# Tuning an antibody Fv against acylphosphatase

The starting design is an antibody Fv modelled against the loop and helix spanning residues 11 to 23 of acylphosphatase.

Target sequence: MKRVRIYVSGLVQGVFYRANAQKEAQRLRVTGYVKNLHDGRVEAVIEGEDICVNKMIQWCEVGPKYARVDKVELINEHYNGEFKDFSIK

Starting design: VH: QVQLQESGPGLVKPSETLSLTCTVSGGSVSSSGSYWGWIRQPPGKGLEWIGSIYYNGFTAYNPSLKSRVTISVDTSKNQFSLKMNSMTAADTAVYYCARNLEEDDDSGSDGAGPPFAYWGQGTLVTVSS VL: QSALTQPPSVSGAPGQRVAISCTGSSAIIDPGNKVHWYQQLPRTAPKLLIYGGSKRPSGVPDRFSGSQSGTSASLVITGLQPEDEADYFCQSGDIDEFAGVFGTGTKVTVL

This is the structural model for those sequences.
Amino acid sequence: MKRVRIYVSGLVQGVFYRANAQKEAQRLRVTGYVKNLHDGRVEAVIEGEDICVNKMIQWCEVGPKYARVDKVELINEHYNGEFKDFSIK
Amino acid sequence: QVQLQESGPGLVKPSETLSLTCTVSGGSVSSSGSYWGWIRQPPGKGLEWIGSIYYNGFTAYNPSLKSRVTISVDTSKNQFSLKMNSMTAADTAVYYCARNLEEDDDSGSDGAGPPFAYWGQGTLVTVSS
Amino acid sequence: QSALTQPPSVSGAPGQRVAISCTGSSAIIDPGNKVHWYQQLPRTAPKLLIYGGSKRPSGVPDRFSGSQSGTSASLVITGLQPEDEADYFCQSGDIDEFAGVFGTGTKVTVL
């Protein structure tokens, strides 16, 4: 089990990034949230099994069809089991 | 409070270009998280989404209209606009401009499907020779 | 043609409960792509009635409620009033087409 916080830069807002992220997180059985930031980035917090979280990070590096992901910043955090689902904020 | 007002011609000849402008007051077209939409309604019929522009400039269009529609923003005038080429009688409708509800947690909307909370009064556009 | 289907009409007597369905594909209705509802009185702009599947904007009476499950959403009006006679539209986005989608519309008649 691990927890990561990521910040995604590029053309990532207004392109269904958050909706597609939630769909993929449900498929991968990870929990957390995804949020649009006022500076134009997307923030996600992802908790779950190490291999599933790694797959979710790989998805976030690509994003949905119309997204252009320029950078993903990753911060490891302590796993807390904080979330019951993966929500859009 | 944000207010929207459509302006433009009420009569357009077949094959010509419709140009409508939405003037925004009580808020900015550049507000973080804002979606600005155009929706139309033929008389006695349902609502049809034409397209939207997000505050960062990303634009989405109805696939059936995409080849002839352009939505743009003029930040200096606090306006956004619709151009629709090659008008036909089937394009006769009331045209509305709209803005999304300010996002809160778990609203579930992203991209082209936000809840539209602010609407103009609508302007009838008739396509007739 | 709309990818969100509603019944063309429903009716009820004052005080009764009516429900309006809204159905689409999983690209249009799912937990991350929630349904919104609009009321449109004659000759007026649509008014946002329900957003995020079940939330009410300020000023909307609690006799209006929304829910969604699977690829369907529902608007319920309890205690039906004469002023509820209007057209009702559901709305969401199509994730695959990157397009906004309005439902086909439902006329509510109060008997």

Heavy CDR-H2 lies along target Gln13 and Gly14, the acidic heavy CDR-H3 meets target Arg18, and light CDR-L3 rests on target Phe16. Numbering is sequential along each chain, without antibody-specific conventions.

Every structure and outcome here is a computational prediction, with no measurement behind it. Each round mutates the working design, the best so far, and is compared with it. Mutations are discarded unless noted.

## CDR-H3 and neighbouring loops

Round 1 pairs heavy p.Asp110Lys with light p.Asp30Trp. Heavy Asp110 packs on target Phe16, salt-bridges Arg18 and hydrogen-bonds to the Tyr17 and Arg18 backbone; light Asp30 grazes target Lys23. Predicted affinity falls sharply. No reliable pose emerges, but lysine beside arginine plausibly turns attraction into repulsion.

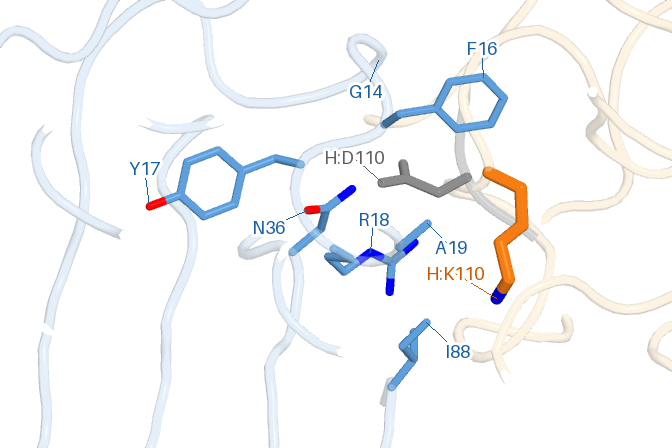
Heavy p.Asp110Lys near target Phe16, Tyr17 and Arg18, with the old side chain gray, the new one orange and target residues blue. Only one of the repeated predictions is pictured each time, with dashes for its possible hydrogen bonds; only those that persist from model to model count as bonds in the text.

In round 2, heavy p.Glu103Asp shortens a salt-bridge partner of target Arg18, and heavy p.Gly111Phe replaces a glycine brushing target Gly14 and Phe16. The variant ranks worse. Its placement is uncertain, so lost reach and crowding are only possible explanations.

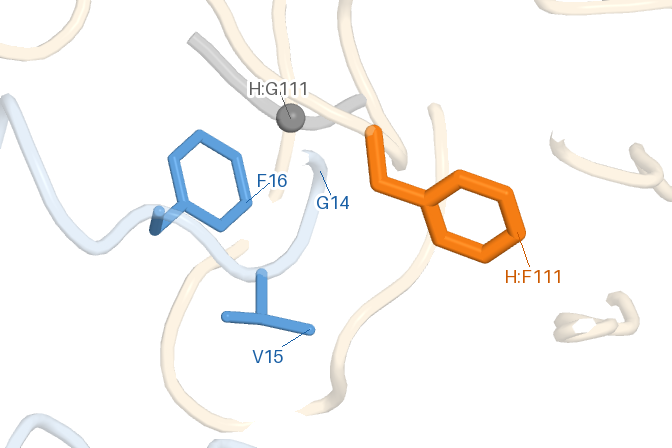
Heavy p.Gly111Phe beside target Gly14, Val15 and Phe16.

Round 3 tries heavy p.Tyr55Lys, where tyrosine hydrogen-bonds to target Gln13, and light p.Gly93Ala, at the edge of target Phe16. Predicted binding is greatly reduced. Without a dependable pose, contacts cannot explain why.

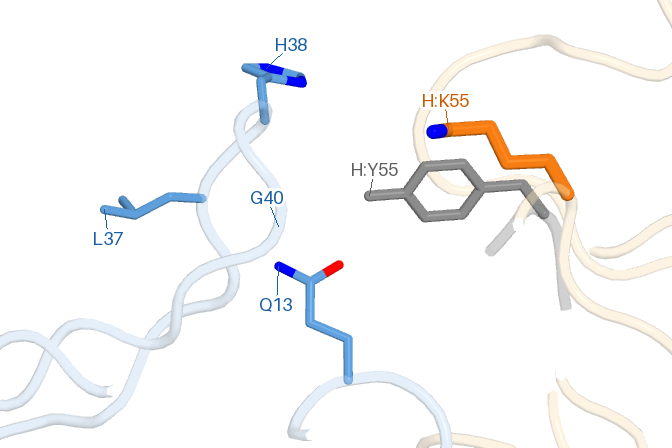
Heavy p.Tyr55Lys, overlaid on the earlier pose, near target Gln13 and His38.

Round 4 removes both acids paired with target Arg18, through heavy p.Glu103Thr and p.Asp110Gly. The modelled interaction gets much weaker. No convincing pose remains, probably because neither replacement offers the arginine a countercharge.

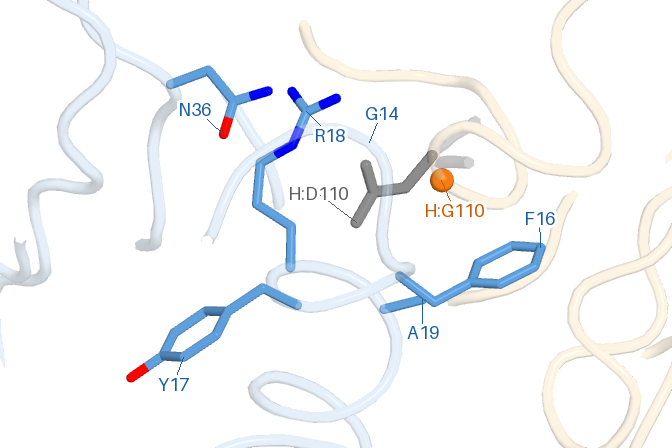
Heavy p.Asp110Gly, overlaid on the earlier pose, near target Phe16, Tyr17 and Arg18.

## CDR-H1, CDR-H3 and CDR-L3

Round 5 combines heavy p.Ser32Phe with light p.Glu97Leu. The serine hydrogen-bonds to target His38, while the glutamate has no lasting contact. Predicted affinity rises, and both mutations enter the working design.

Heavy Phe32 covers target Asn36, Leu37 and His38, and light Leu97 skims target Tyr66. Heavy Asp106 gains hydrogen bonds to target Gln22 and the Ile88 backbone. Meanwhile heavy Phe58 leaves target Tyr66, and heavy Ser109 and light Gly32 lose backbone hydrogen bonds. Broader packing may outweigh these losses, though neither mutation is tested alone.

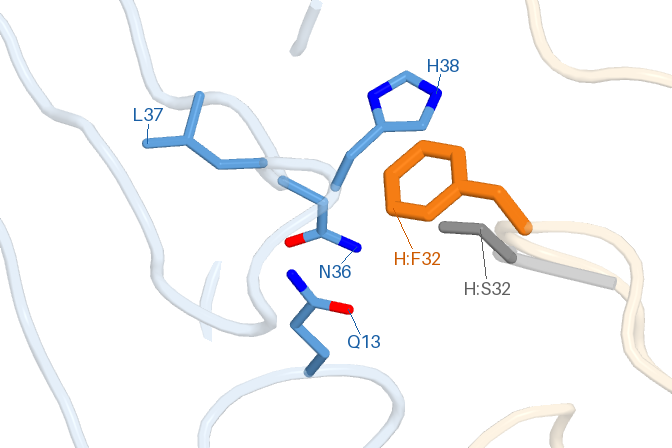
Heavy p.Ser32Phe beside target Asn36, Leu37 and His38.

Round 6 makes heavy p.Ser109Glu, at a position now without steady contact, and heavy p.Asp110Met, at the acid holding target Arg18 and the nearby backbone. The pair is computed to be unfavorable. Heavy Glu109 takes over the salt bridge and bonds to the target backbone from Phe16 to Ala19, while heavy Met110 only grazes Arg18. The site seems to attract a carboxylate, but the rearrangement may be what costs heavy Asp106 its hydrogen bonds.

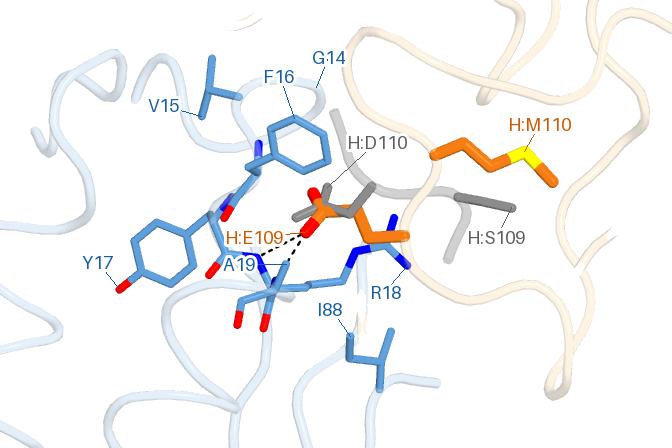
Heavy p.Ser109Glu and p.Asp110Met near target Phe16, Tyr17, Arg18 and Ala19.

Round 7 brings heavy p.Tyr35Trp, where tyrosine now just reaches target Gly14, and light p.Ile95Phe, where isoleucine packs on target Phe16. The modelled interaction gets stronger, so the working design takes both.

Heavy Trp35 packs on target Gly14, and light Phe95 keeps the Phe16 contact, though heavy Ala112 loses its own. New backbone hydrogen bonds link heavy Asp110 to target Val15, and light Asp96 to target Lys65 and Tyr66. Larger rings plausibly fill the space beside a glycine and complement an aromatic neighbour, but their contributions cannot be separated.

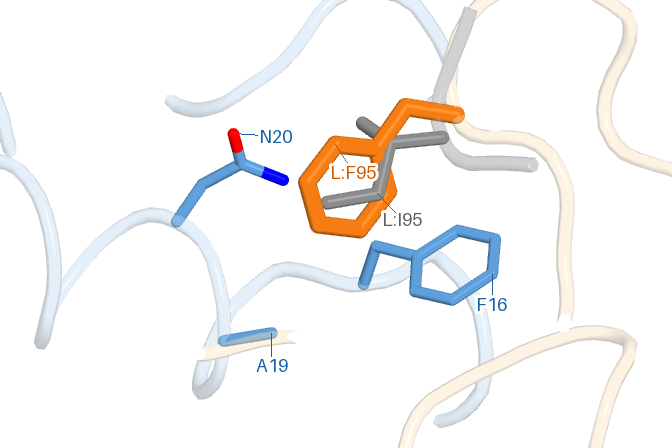
Light p.Ile95Phe near target Phe16, Ala19 and Asn20.

## Around the target's Gln13 and His38 loops

Round 8 tests heavy p.Tyr54Arg and light p.Phe98Leu. The tyrosine packs on target Gln13 and Gly14, the phenylalanine on target Val15, Phe16 and Tyr66. The result ranks far worse. Light Leu98 keeps those partners, while heavy Arg54 hydrogen-bonds to target Gln13 but leaves Gly14. Heavy Asp106 and Asp110 lose hydrogen bonds, suggesting that the rings help seat the whole interface.

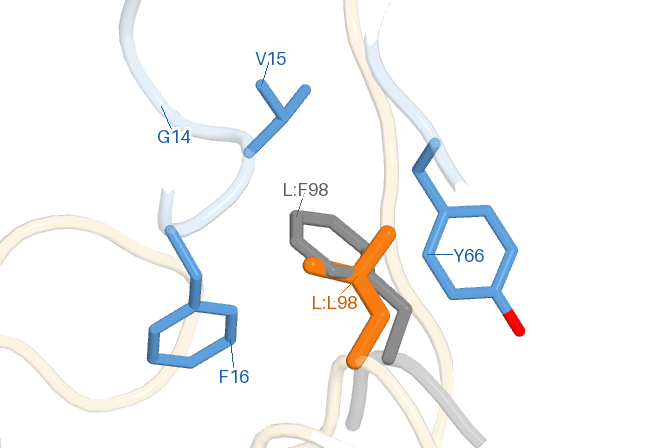
Light p.Phe98Leu beside target Val15, Phe16 and Tyr66.

In round 9, heavy p.Phe32Leu replaces the ring on target Asn36, Leu37 and His38, and heavy p.Asp105Ser alters a faint contact with target Ile88 and Lys89. Predicted affinity drops steeply. Heavy Leu32 reaches only His38, heavy Ser105 holds nothing steadily, and heavy Asp106 loses its hydrogen bonds. Leucine may cover too little of this patch.

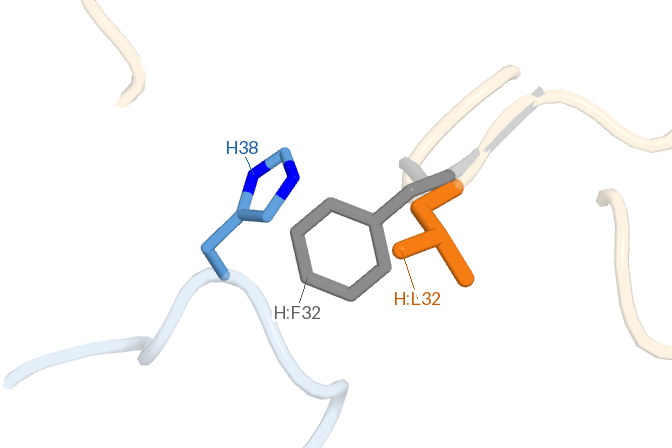
Heavy p.Phe32Leu near target His38, with the old binder overlaid on the new pose.

Round 10 joins heavy p.Tyr54Arg, again replacing the ring on target Gln13 and Gly14, to heavy p.Gly111Asp, which faintly contacts target Gly14 and Phe16 as glycine. The combination is computed to be highly unfavorable. The pose is unresolved, leaving the cause open.

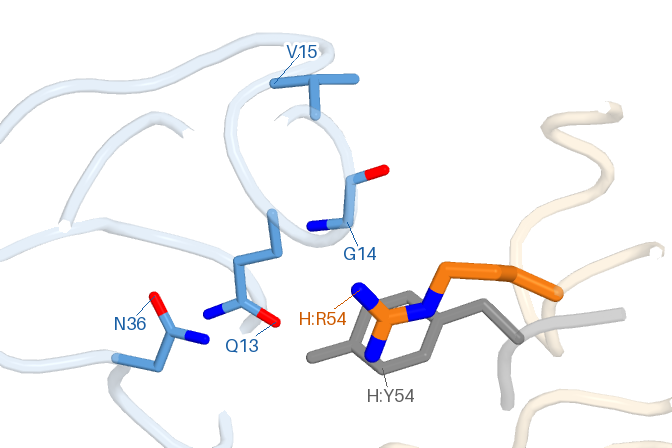
Heavy p.Tyr54Arg near target Gln13, Gly14 and Asn36.

Round 11 introduces heavy p.Phe32Met at the ring covering target Asn36 to His38, and light p.Asp94Glu at a glancing contact with target Phe16. Predicted binding is much reduced. No trustworthy pose results; flexible methionine may substitute poorly for a flat ring.

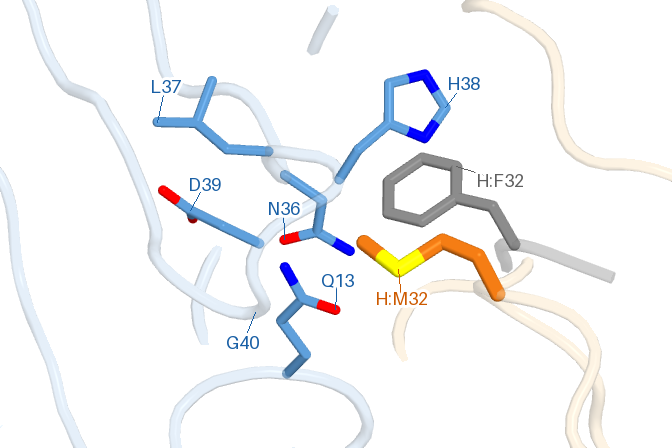
Heavy p.Phe32Met near target Asn36, Leu37 and His38.

Round 12 couples heavy p.Tyr54Ile, at the packing against target Gln13 and Gly14, with heavy p.Gly113Ala, which has no regular partner. The modelled interaction weakens greatly. Heavy Ile54 scarcely reaches either residue, heavy Ala113 adds no contact, and heavy Asp106 and Asp110 lose bonds to the target backbone. As with arginine, the missing ring is a likely contributor.

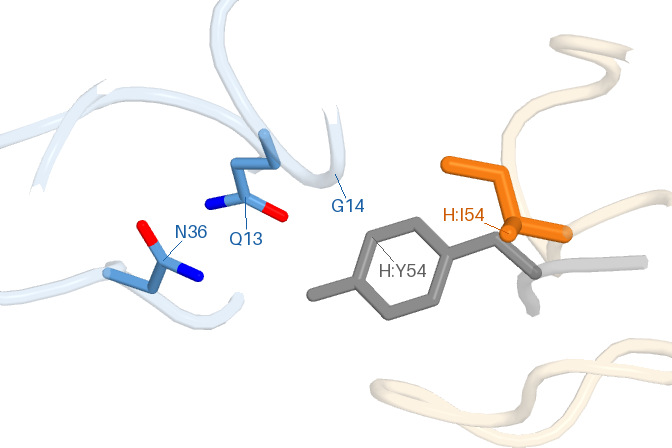
Heavy p.Tyr54Ile near target Gln13 and Gly14.

Round 13 applies heavy p.Phe32His over target Asn36 to His38, and heavy p.Tyr55Gln at the hydrogen bond to target Gln13. This variant ranks much worse. Heavy His32 misses target Leu37, and heavy Gln55 only brushes Gln13. Heavy Asn56 bonds to the Gln13 backbone, but heavy Asp106 loses hydrogen bonds. Both replacements may be too small.

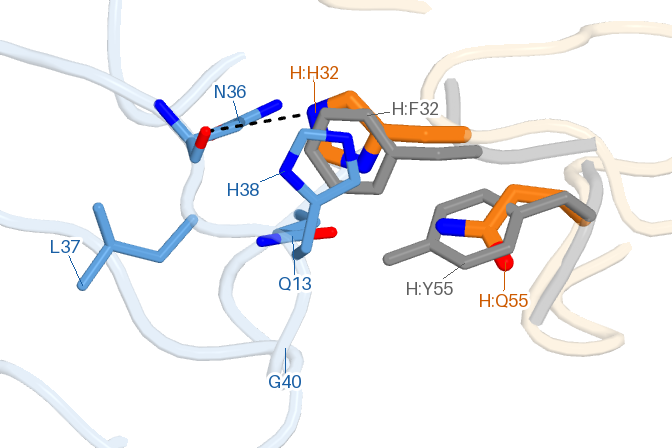
Heavy p.Phe32His and p.Tyr55Gln near target Gln13, Asn36, Leu37 and His38.

## The CDR3 loops

Round 14 enlarges two marginal contacts: heavy p.Asp105Tyr beside target Ile88 and Lys89, and heavy p.Gly111Trp beside target Gly14 and Phe16. Predicted affinity falls a long way. Heavy Tyr105 packs on Lys89 and heavy Trp111 on Phe16, yet heavy Glu103 loses its salt bridge and heavy Asp106 loses hydrogen bonds. Bulk, or the loss of glycine's flexibility, may distort the loop.

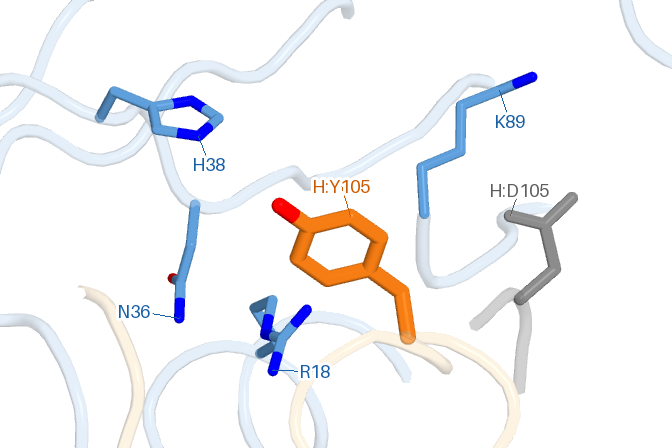
Heavy p.Asp105Tyr near target Arg18 and Lys89, with the old binder overlaid on the new pose.

Round 15 neutralizes two acids with heavy p.Asp110Ser and light p.Asp96Asn. The first holds target Arg18 and the backbone from Val15 to Ala19; the second bonds through its backbone to target Lys65 and Tyr66. Predicted binding is heavily reduced. The model finds no secure pose, plausibly because serine cannot replace the carboxylate.

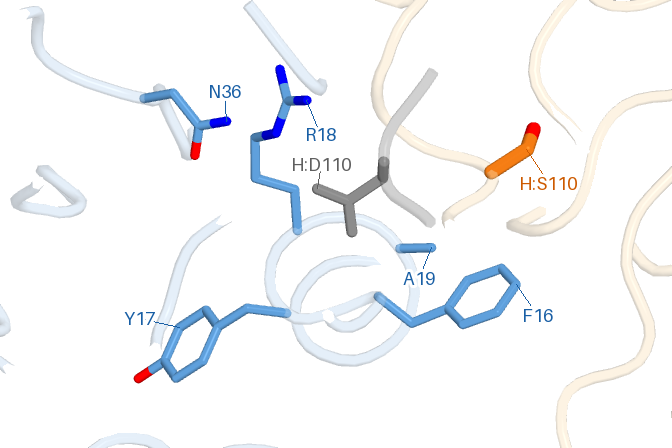
Heavy p.Asp110Ser near target Phe16, Tyr17, Arg18 and Ala19.

Round 16 makes heavy p.Asp106Glu, where aspartate hydrogen-bonds to target Gln22 and Ile88, and light p.Phe98Tyr, where phenylalanine packs on target Val15, Phe16 and Tyr66. The modelled interaction gets weaker. Light Tyr98 adds target Lys65, and a few other contacts appear, but heavy Glu106 merely grazes Ile88. Light Asp96 loses its backbone bonds, as does heavy Asp110 with target Val15. Even conservative changes can apparently upset hydrogen-bond geometry.

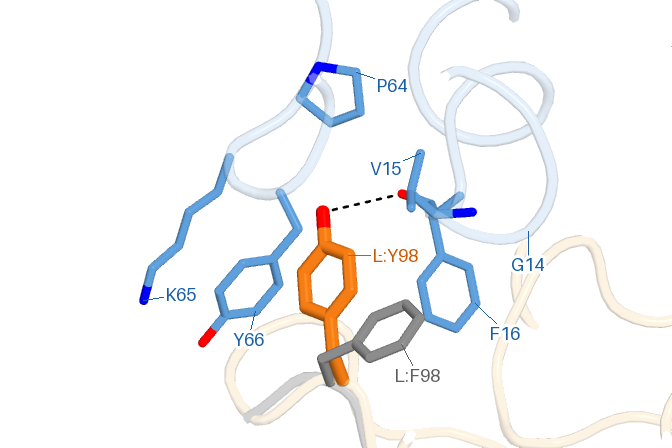
Light p.Phe98Tyr near target Val15, Phe16, Lys65 and Tyr66.

## What the target wants

The best design comes from round 7 and carries heavy p.Ser32Phe and p.Tyr35Trp with light p.Ile95Phe and p.Glu97Leu. It ranks far better than the start, and its predicted interface is moderately confident.

Final design: VH: QVQLQESGPGLVKPSETLSLTCTVSGGSVSSFGSWWGWIRQPPGKGLEWIGSIYYNGFTAYNPSLKSRVTISVDTSKNQFSLKMNSMTAADTAVYYCARNLEEDDDSGSDGAGPPFAYWGQGTLVTVSS VL: QSALTQPPSVSGAPGQRVAISCTGSSAIIDPGNKVHWYQQLPRTAPKLLIYGGSKRPSGVPDRFSGSQSGTSASLVITGLQPEDEADYFCQSGDFDLFAGVFGTGTKVTVL

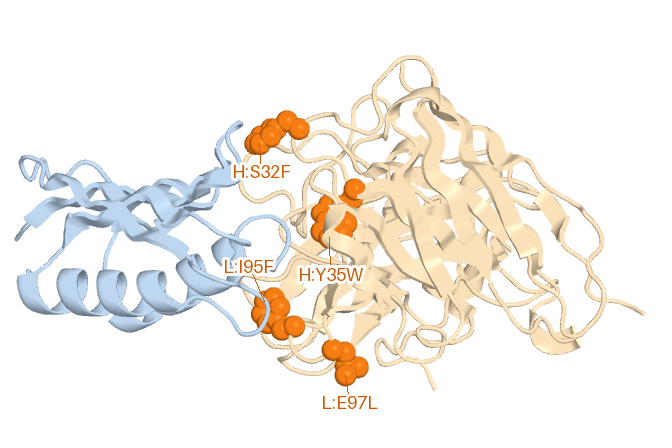
The final complex, with the target pale blue, the binder pale orange and side chains that differ from the start as orange spheres.

Because mutations come in pairs, individual preferences remain inferences. The predictions favor an acidic CDR-H3 surrounded by aromatic packing. Heavy Asp110 and Glu103 pair with target Arg18, with Asp110 also accepting hydrogen bonds from the backbone at the start of the helix. The short heavy Asp106 suits target Gln22 and Ile88.

The favored rings are heavy Phe32 on target Asn36 to His38, heavy Trp35, Tyr54 and Tyr55 around target Gln13 and Gly14, and heavy Phe58 on target Leu11 and Val15. Light Phe95 and Phe98 pack on target Phe16, while the light Asp96 backbone holds target Lys65 and Tyr66.

The predictions argue against removing or reversing those CDR-H3 charges, replacing heavy Phe32, Tyr54 or Tyr55 with smaller or more flexible side chains, and adding a side chain at heavy Gly111.